Reshaping a nanobody against a limpet protein

The starting design is a 115-residue nanobody that rests all three CDR loops and part of its framework against the farnesoic acid O-methyl transferase domain-containing protein of Patella caerulea. All structures and binding outcomes here are computed, not measured.

Target: MVSMYNSWITFTVCCMVLTKCEIIYLGASSPYMEFRNIEQQESKLVWIKGCKDGVVGLFESVNISSLVFELVIGGWGNTITAIRIHSPINSQVYARDKMLMLIPNEYTPFWIKWTRTTVYIRPGTIDNNGPVIQWTRNDTISIRYMAFRTGTQCPLKYALDLSCSRVDVTRHA

Starting design: QVQLQESGGGLVQAGGSLRLSCAASGSTLSTGMTTWYRQAPGKQREWVATMYGSGYTYYASSVEGRFTLSRDNAKNTVYLQMNSLKPEDTAVYYCNLAKDFREYWGQGTQVTVSS

Computed backbone of the complex, before any changes:
Amino acid sequence: MVSMYNSWITFTVCCMVLTKCEIIYLGASSPYMEFRNIEQQESKLVWIKGCKDGVVGLFESVNISSLVFELVIGGWGNTITAIRIHSPINSQVYARDKMLMLIPNEYTPFWIKWTRTTVYIRPGTIDNNGPVIQWTRNDTISIRYMAFRTGTQCPLKYALDLSCSRVDVTRHA
Amino acid sequence: QVQLQESGGGLVQAGGSLRLSCAASGSTLSTGMTTWYRQAPGKQREWVATMYGSGYTYYASSVEGRFTLSRDNAKNTVYLQMNSLKPEDTAVYYCNLAKDFREYWGQGTQVTVSS
């Protein structure tokens, strides 16, 4: 009798919250929401699914006015990815790349790294890829939160952390 | 079960050419992001080139103009054409597929460029 029963016990024990996968779903025209505390981190892997305008904000607080970097991934009709500041008074693009875009109907991974002055965006999952775009401010900042919004036409899904794809629970998993 | 298999590595003289292949089974390359990395002994893994599922490509500055990505969708295979090879290109080359919150790696293929 080929035993299948060992699979269930092993899977159950090894699936005990070794990793977590968080998916954020935002309808079109969503304002910044779903703030996540990232104060103890210096990078985040973000998988984005949608047709354009995957917008990620880096903030000093949960107050919308504390936005320090706005990352527009697949902006301008999914043709440009840019780093900008967007506020009621000032919207200025600091860096852009015409080759970094979303893949329609698939989750596309973006590695986002920050320091007290600089933000980096790269495609893919490995932190030692060279930056595709980056921007350095003249002042130092305390990035504490990441939040998400959409443009007017496309709902988006954001998946955080490598754990969604790298959970190495046992063969039960 | 997704598997990636690299092939086409070998020993070549400086200035020569090689074509690497990354064949996938269990997953379709045209709906994911396919990346070549390389690792020389004692060094960190280095990004070489990436192809989006759409077919868009981009390259590390150290290889741009010498290396070219292409894909055959019928064979579910991505190719890396490496021209004007230099001894500095000596490394194990790895294929990576990033798709649906997962990444998959091949076992690598050795490229050795003699001076």

Numbering runs sequentially along each chain, not by an antibody scheme, and residues belong to the binder unless marked as the target's. CDR3 sets F101 into a largely hydrophobic patch around target W47, CDR2 lies along target M99 to I103, and framework residues Y37 and W105 meet target I126. Each design modifies the running best, initially this one.

What comes of A to L at position 98 and D to E at position 100? In CDR3, A98 rests on target W47, and D100 sits near the like-charged target E106.

Result: The pair is predicted to weaken binding, and no reliable pose emerges. Leucine may crowd the site, while glutamate keeps the repulsion.

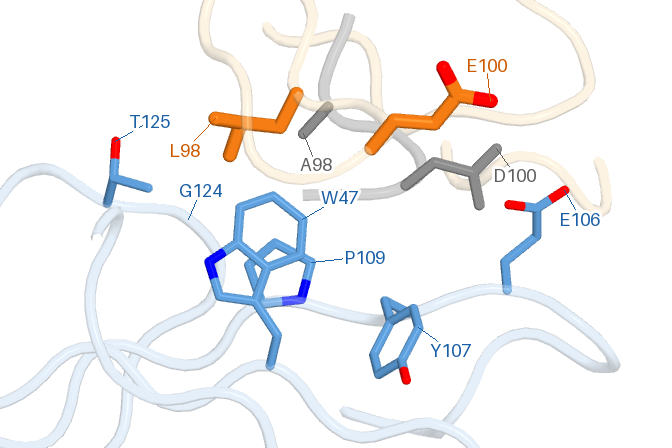
Positions 98 (A to L) and 100 (D to E) near target W47 and E106, with old side chains gray, new ones orange and target residues blue. The close-ups each come from a single predicted structure, whose polar contacts are dashed; the discussion ignores those that don't recur across predictions.

How about D to N at position 100 and F to W at position 101? D100 neighbors target E106, while F101 contacts target I23, W47, Y107, A159, C164 and S165.

Result: These are predicted to destabilize the complex greatly, leaving its arrangement uncertain. Tryptophan's bulk may outweigh any relief from removing the charge.

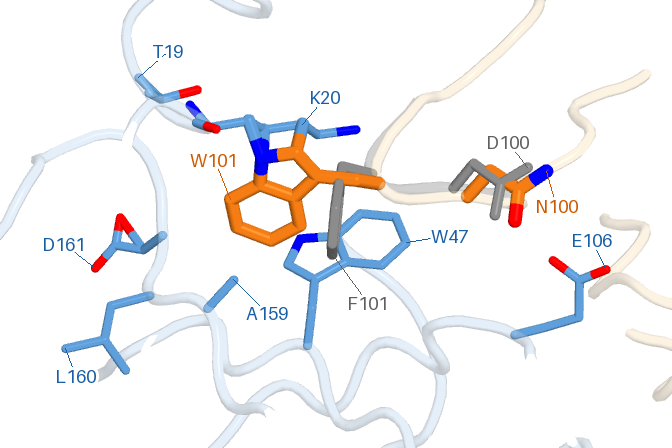
Positions 101 (F to W) and 100 (D to N) with target W47, E106 and A159.

What follows from Y to R at position 52, K to R at position 99 and E to S at position 103? Y52 in CDR2 hydrogen-bonds to the target M101 backbone. In CDR3, K99 grazes target W47 and E106, and E103 hydrogen-bonds to target T125.

Result: The trio is predicted to strengthen binding greatly and becomes the running best. The pose shifts, and R52 hydrogen-bonds to target T108 and the backbone of target K98 and M99, plausibly because arginine offers several donors. S103 keeps the bond to target T125, R99 contributes little contact, and D100 escapes target E106. The credit cannot be divided.

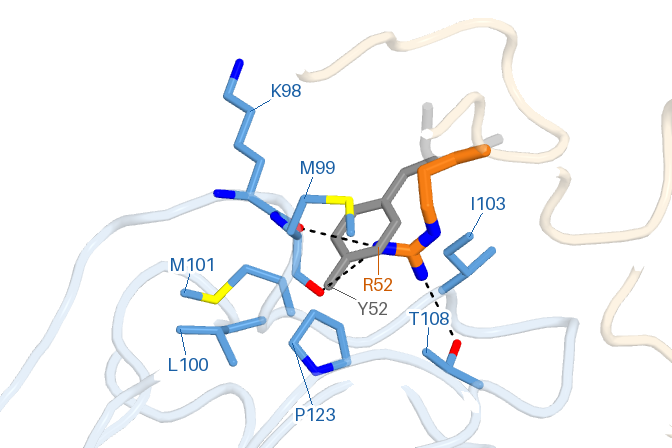
Position 52 (Y to R) beside target K98, M99 and T108.

What about Y to N at position 56, Y to R at position 58 and F to Y at position 101? In CDR2, Y56 brushes target K98 and Y58 leans on target M99. F101 fills the hydrophobic patch.

Result: Predicted binding weakens sharply, with no dependable pose. Burying a hydroxyl or placing arginine near target K98 could each be costly.

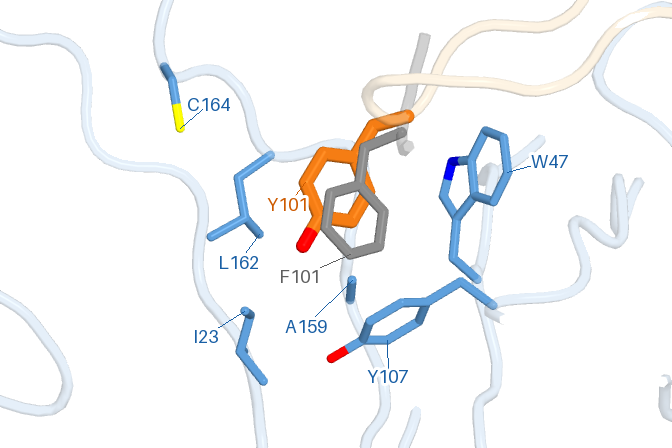
Position 101 (F to Y) among target I23, W47 and Y107.

Taking two of those same residues, what happens with Y to F at position 58 and F to M at position 101?

Result: This design is predicted to stabilize the complex and is carried forward. F58 contacts target K98 as well as M99, and M101 retains target I23, W47, Y107 and A159, though R52 loses its bond to target T108. Flexible methionine may settle comfortably into the patch.

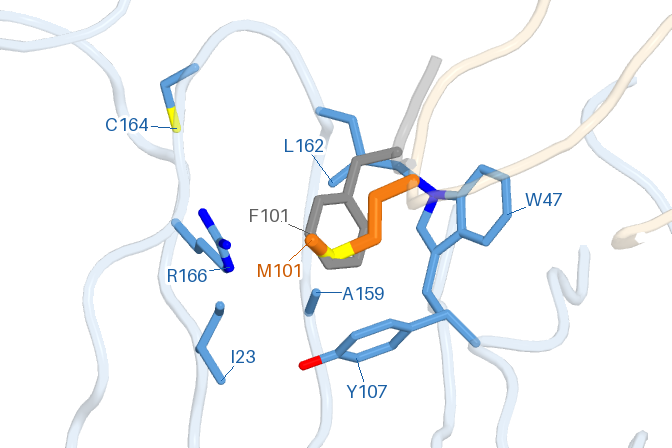
Position 101 (F to M) with target I23, W47, Y107 and A159.

How do T to R at position 31 and F to Y at position 58 fare? T31 in CDR1 just reaches target E106, and F58 covers target K98 and M99.

Result: They are predicted to weaken binding. R31 finds no lasting partner and Y58 keeps the same neighbors, so the contacts leave the loss unexplained.

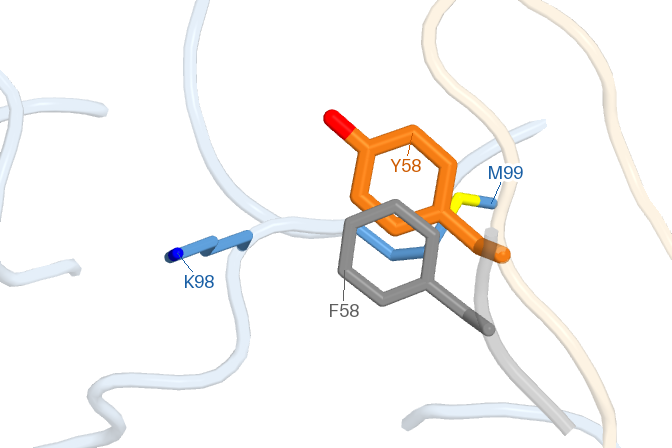
Position 58 (F to Y) against target K98 and M99.

What of R to Y at position 52, F to Y at position 58 and M to F at position 101? R52 bonds to the backbone of target K98, M99 and M101, F58 lies alongside, and M101 occupies the patch.

Result: Predicted binding is essentially unchanged, and the running best stays. Y52 makes fewer hydrogen bonds, while F101 adds target C21 and C164, perhaps compensating. The earlier gains apparently do not depend on these positions alone.

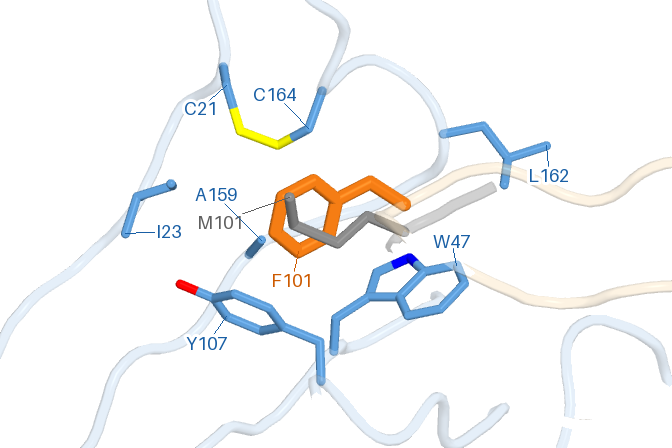
Position 101 (M to F) among target C21, W47 and C164.

What do S to G at position 54 and A to N at position 98 do? S54 in CDR2 has no stable contact, and A98 touches target W47.

Result: Together they are predicted to strengthen binding, giving a new running best. N98 contacts target W47, P109 and T125 and hydrogen-bonds to the threonine, so its compact amide seems well matched. G54 touches nothing but might help the loop bend.

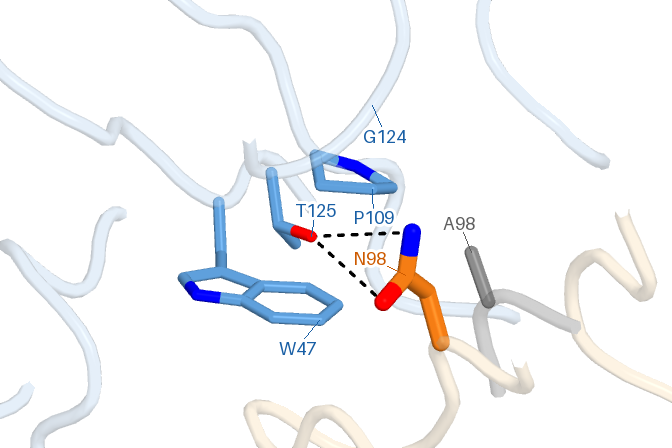
Position 98 (A to N) with target W47, P109 and T125.

What happens with N to V at position 98 and M to P at position 101? N98 bonds to target T125, and M101 sits in the patch.

Result: The complex is predicted to be strongly destabilized, with no trustworthy pose. Valine cannot supply that bond, and proline may distort CDR3.

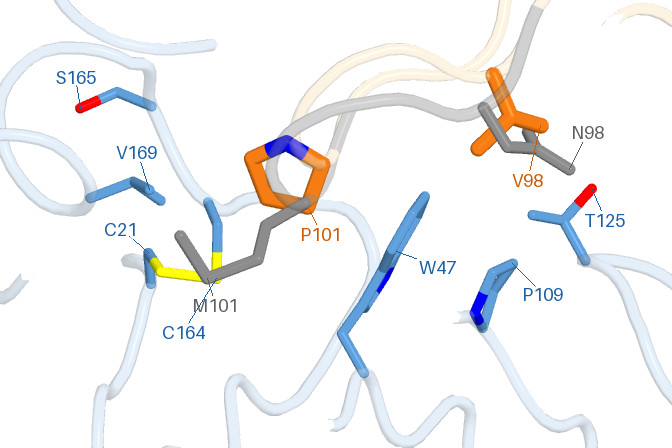
Positions 101 (M to P) and 98 (N to V) near target W47, T125 and C164.

How about F to Y at position 58 and N to H at position 98? F58 rests on target K98 and M99, and N98 on target W47, P109 and T125.

Result: A large weakening is predicted, and the pose is unresolved. Tyrosine has appeared at 58 in well-defined poses, so histidine's ring is the likelier problem.

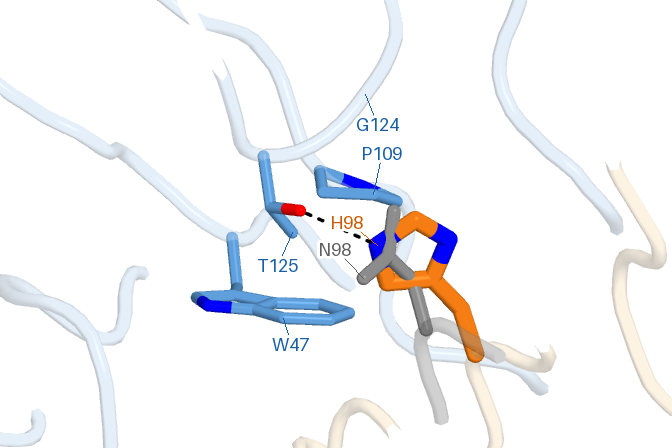
Position 98 (N to H) beside target W47, P109 and T125.

What comes of G to K at position 53, N to D at position 96 and S to R at position 103? G53 in CDR2 skims target I103 and E106. In CDR3, N96 skims target T125 and S103 bonds to it.

Result: These are predicted to destabilize the complex severely, and no clear pose forms. Three new charges may be hard to accommodate so close to the target.

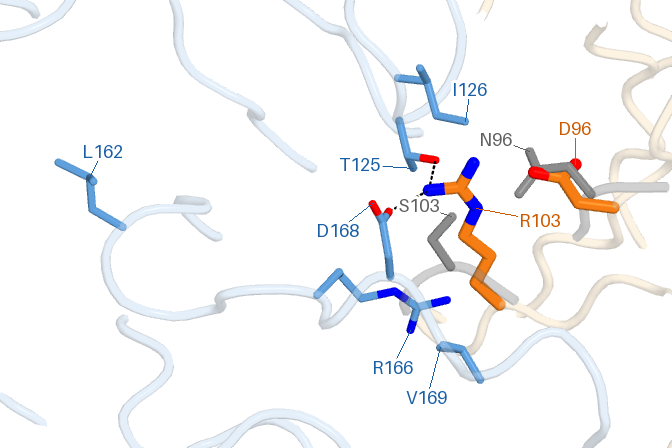
Positions 103 (S to R) and 96 (N to D) near target T125 and I126.

And F to V at position 58 with S to R at position 103? The old residues hold target K98 and M99, and target T125, respectively.

Result: Binding is predicted to weaken greatly. The pose shifts, V58 keeps only target M99, and R103 loses the hydrogen bond, making only glancing contacts. Valine seems too short and arginine too long.

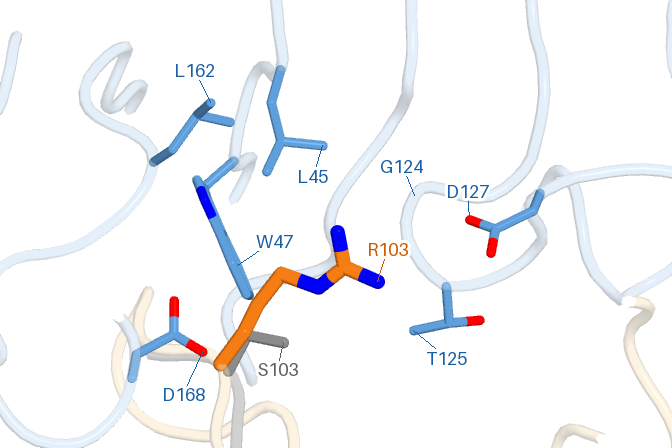
Position 103 (S to R) with target W47, T125 and D168.

What about T to R at position 31, R to Y at position 52 and M to F at position 101? T31 contacts target E106, R52 bonds to the backbone of target K98, M101 and L102, and M101 fills the patch.

Result: The combination is predicted to destabilize the complex heavily. R31 forms a salt bridge with target E106, but G32 loses its backbone bond there and D100 returns near that acid. Y52 still bonds to target backbone, and F101 loses target I23. Since Y52 and F101 were tolerated earlier, R31 or the changed surroundings may be responsible.

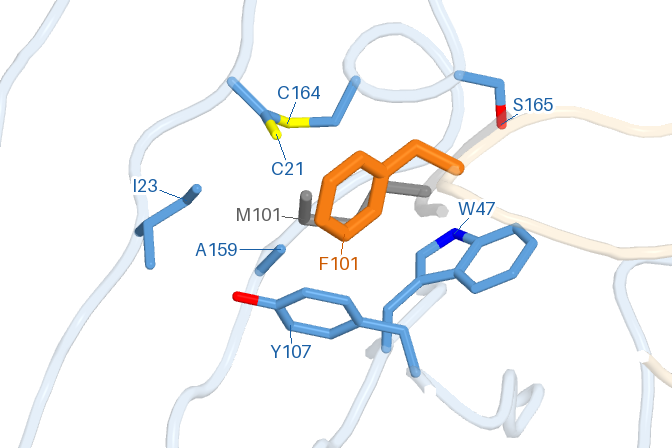
Position 101 (M to F) among target W47, Y107 and S165.

How do N to R at position 98 and R to L at position 102 fare? N98 hydrogen-bonds to target T125, and R102 in CDR3 to the target C164 backbone.

Result: Predicted binding falls steeply, without a credible pose. Arginine probably overfills position 98, and leucine's side chain cannot hydrogen-bond.

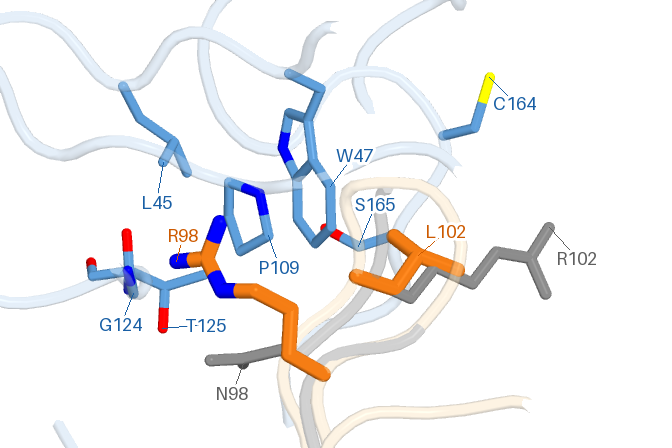
Positions 98 (N to R) and 102 (R to L), laid onto the earlier design's pose, near target T125 and C164.

What follows from R to S at position 102 and Y to S at position 104? R102 bonds to target C164, while its CDR3 neighbor Y104 has no consistent contact.

Result: Predicted stability barely changes, so the running best stays. S102 only brushes target W47 and S163, and S104 touches nothing, suggesting the lost bond is dispensable.

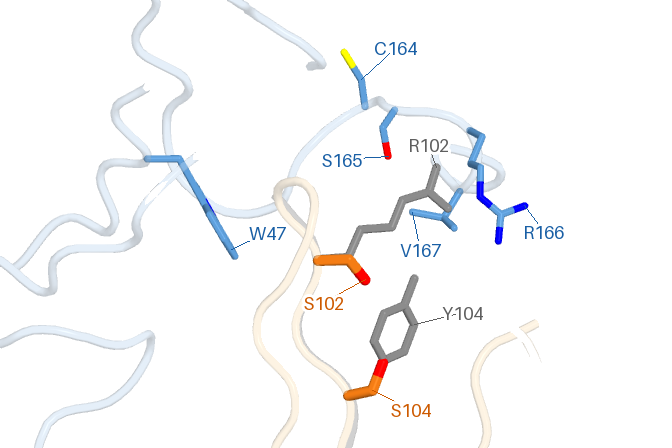
Positions 102 (R to S) and 104 (Y to S) near target W47 and C164.

The overall best carries R52, G54, F58, N98, R99, M101 and S103. It has a confidently modelled interface and is predicted to bind far more strongly than the start.

Best design: QVQLQESGGGLVQAGGSLRLSCAASGSTLSTGMTTWYRQAPGKQREWVATMRGGGYTFYASSVEGRFTLSRDNAKNTVYLQMNSLKPEDTAVYYCNLNRDMRSYWGQGTQVTVSS

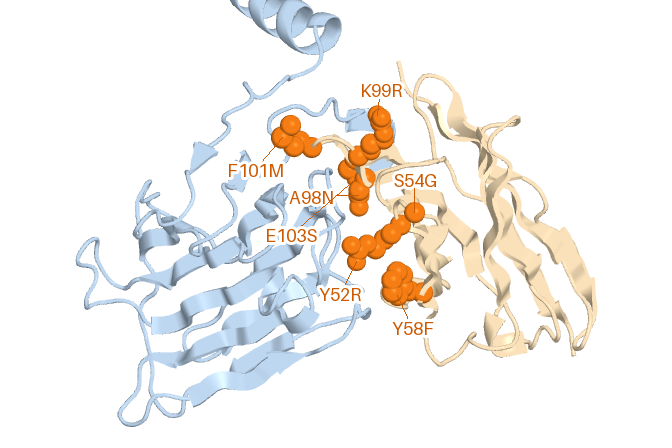
The whole final complex, with the target pale blue, the binder pale orange and side chains that differ from the start as orange spheres.

Although no substitution was tested alone, the predictions favor methionine or phenylalanine at 101 for the patch around target W47, and compact hydrogen-bonding residues facing target T125: asparagine at 98 and serine at 103. Along target K98 to I103, they favor an aromatic at 58 and a backbone-binding donor at 52, preferably arginine. Framework Y37, W47 and W105 support the interface at target I126 to P131, while 102 and 104 appear forgiving. The predictions argue against bulky or branched residues at 98, tryptophan, tyrosine or proline at 101, arginine at 31 or 103, and an acid close to target E106.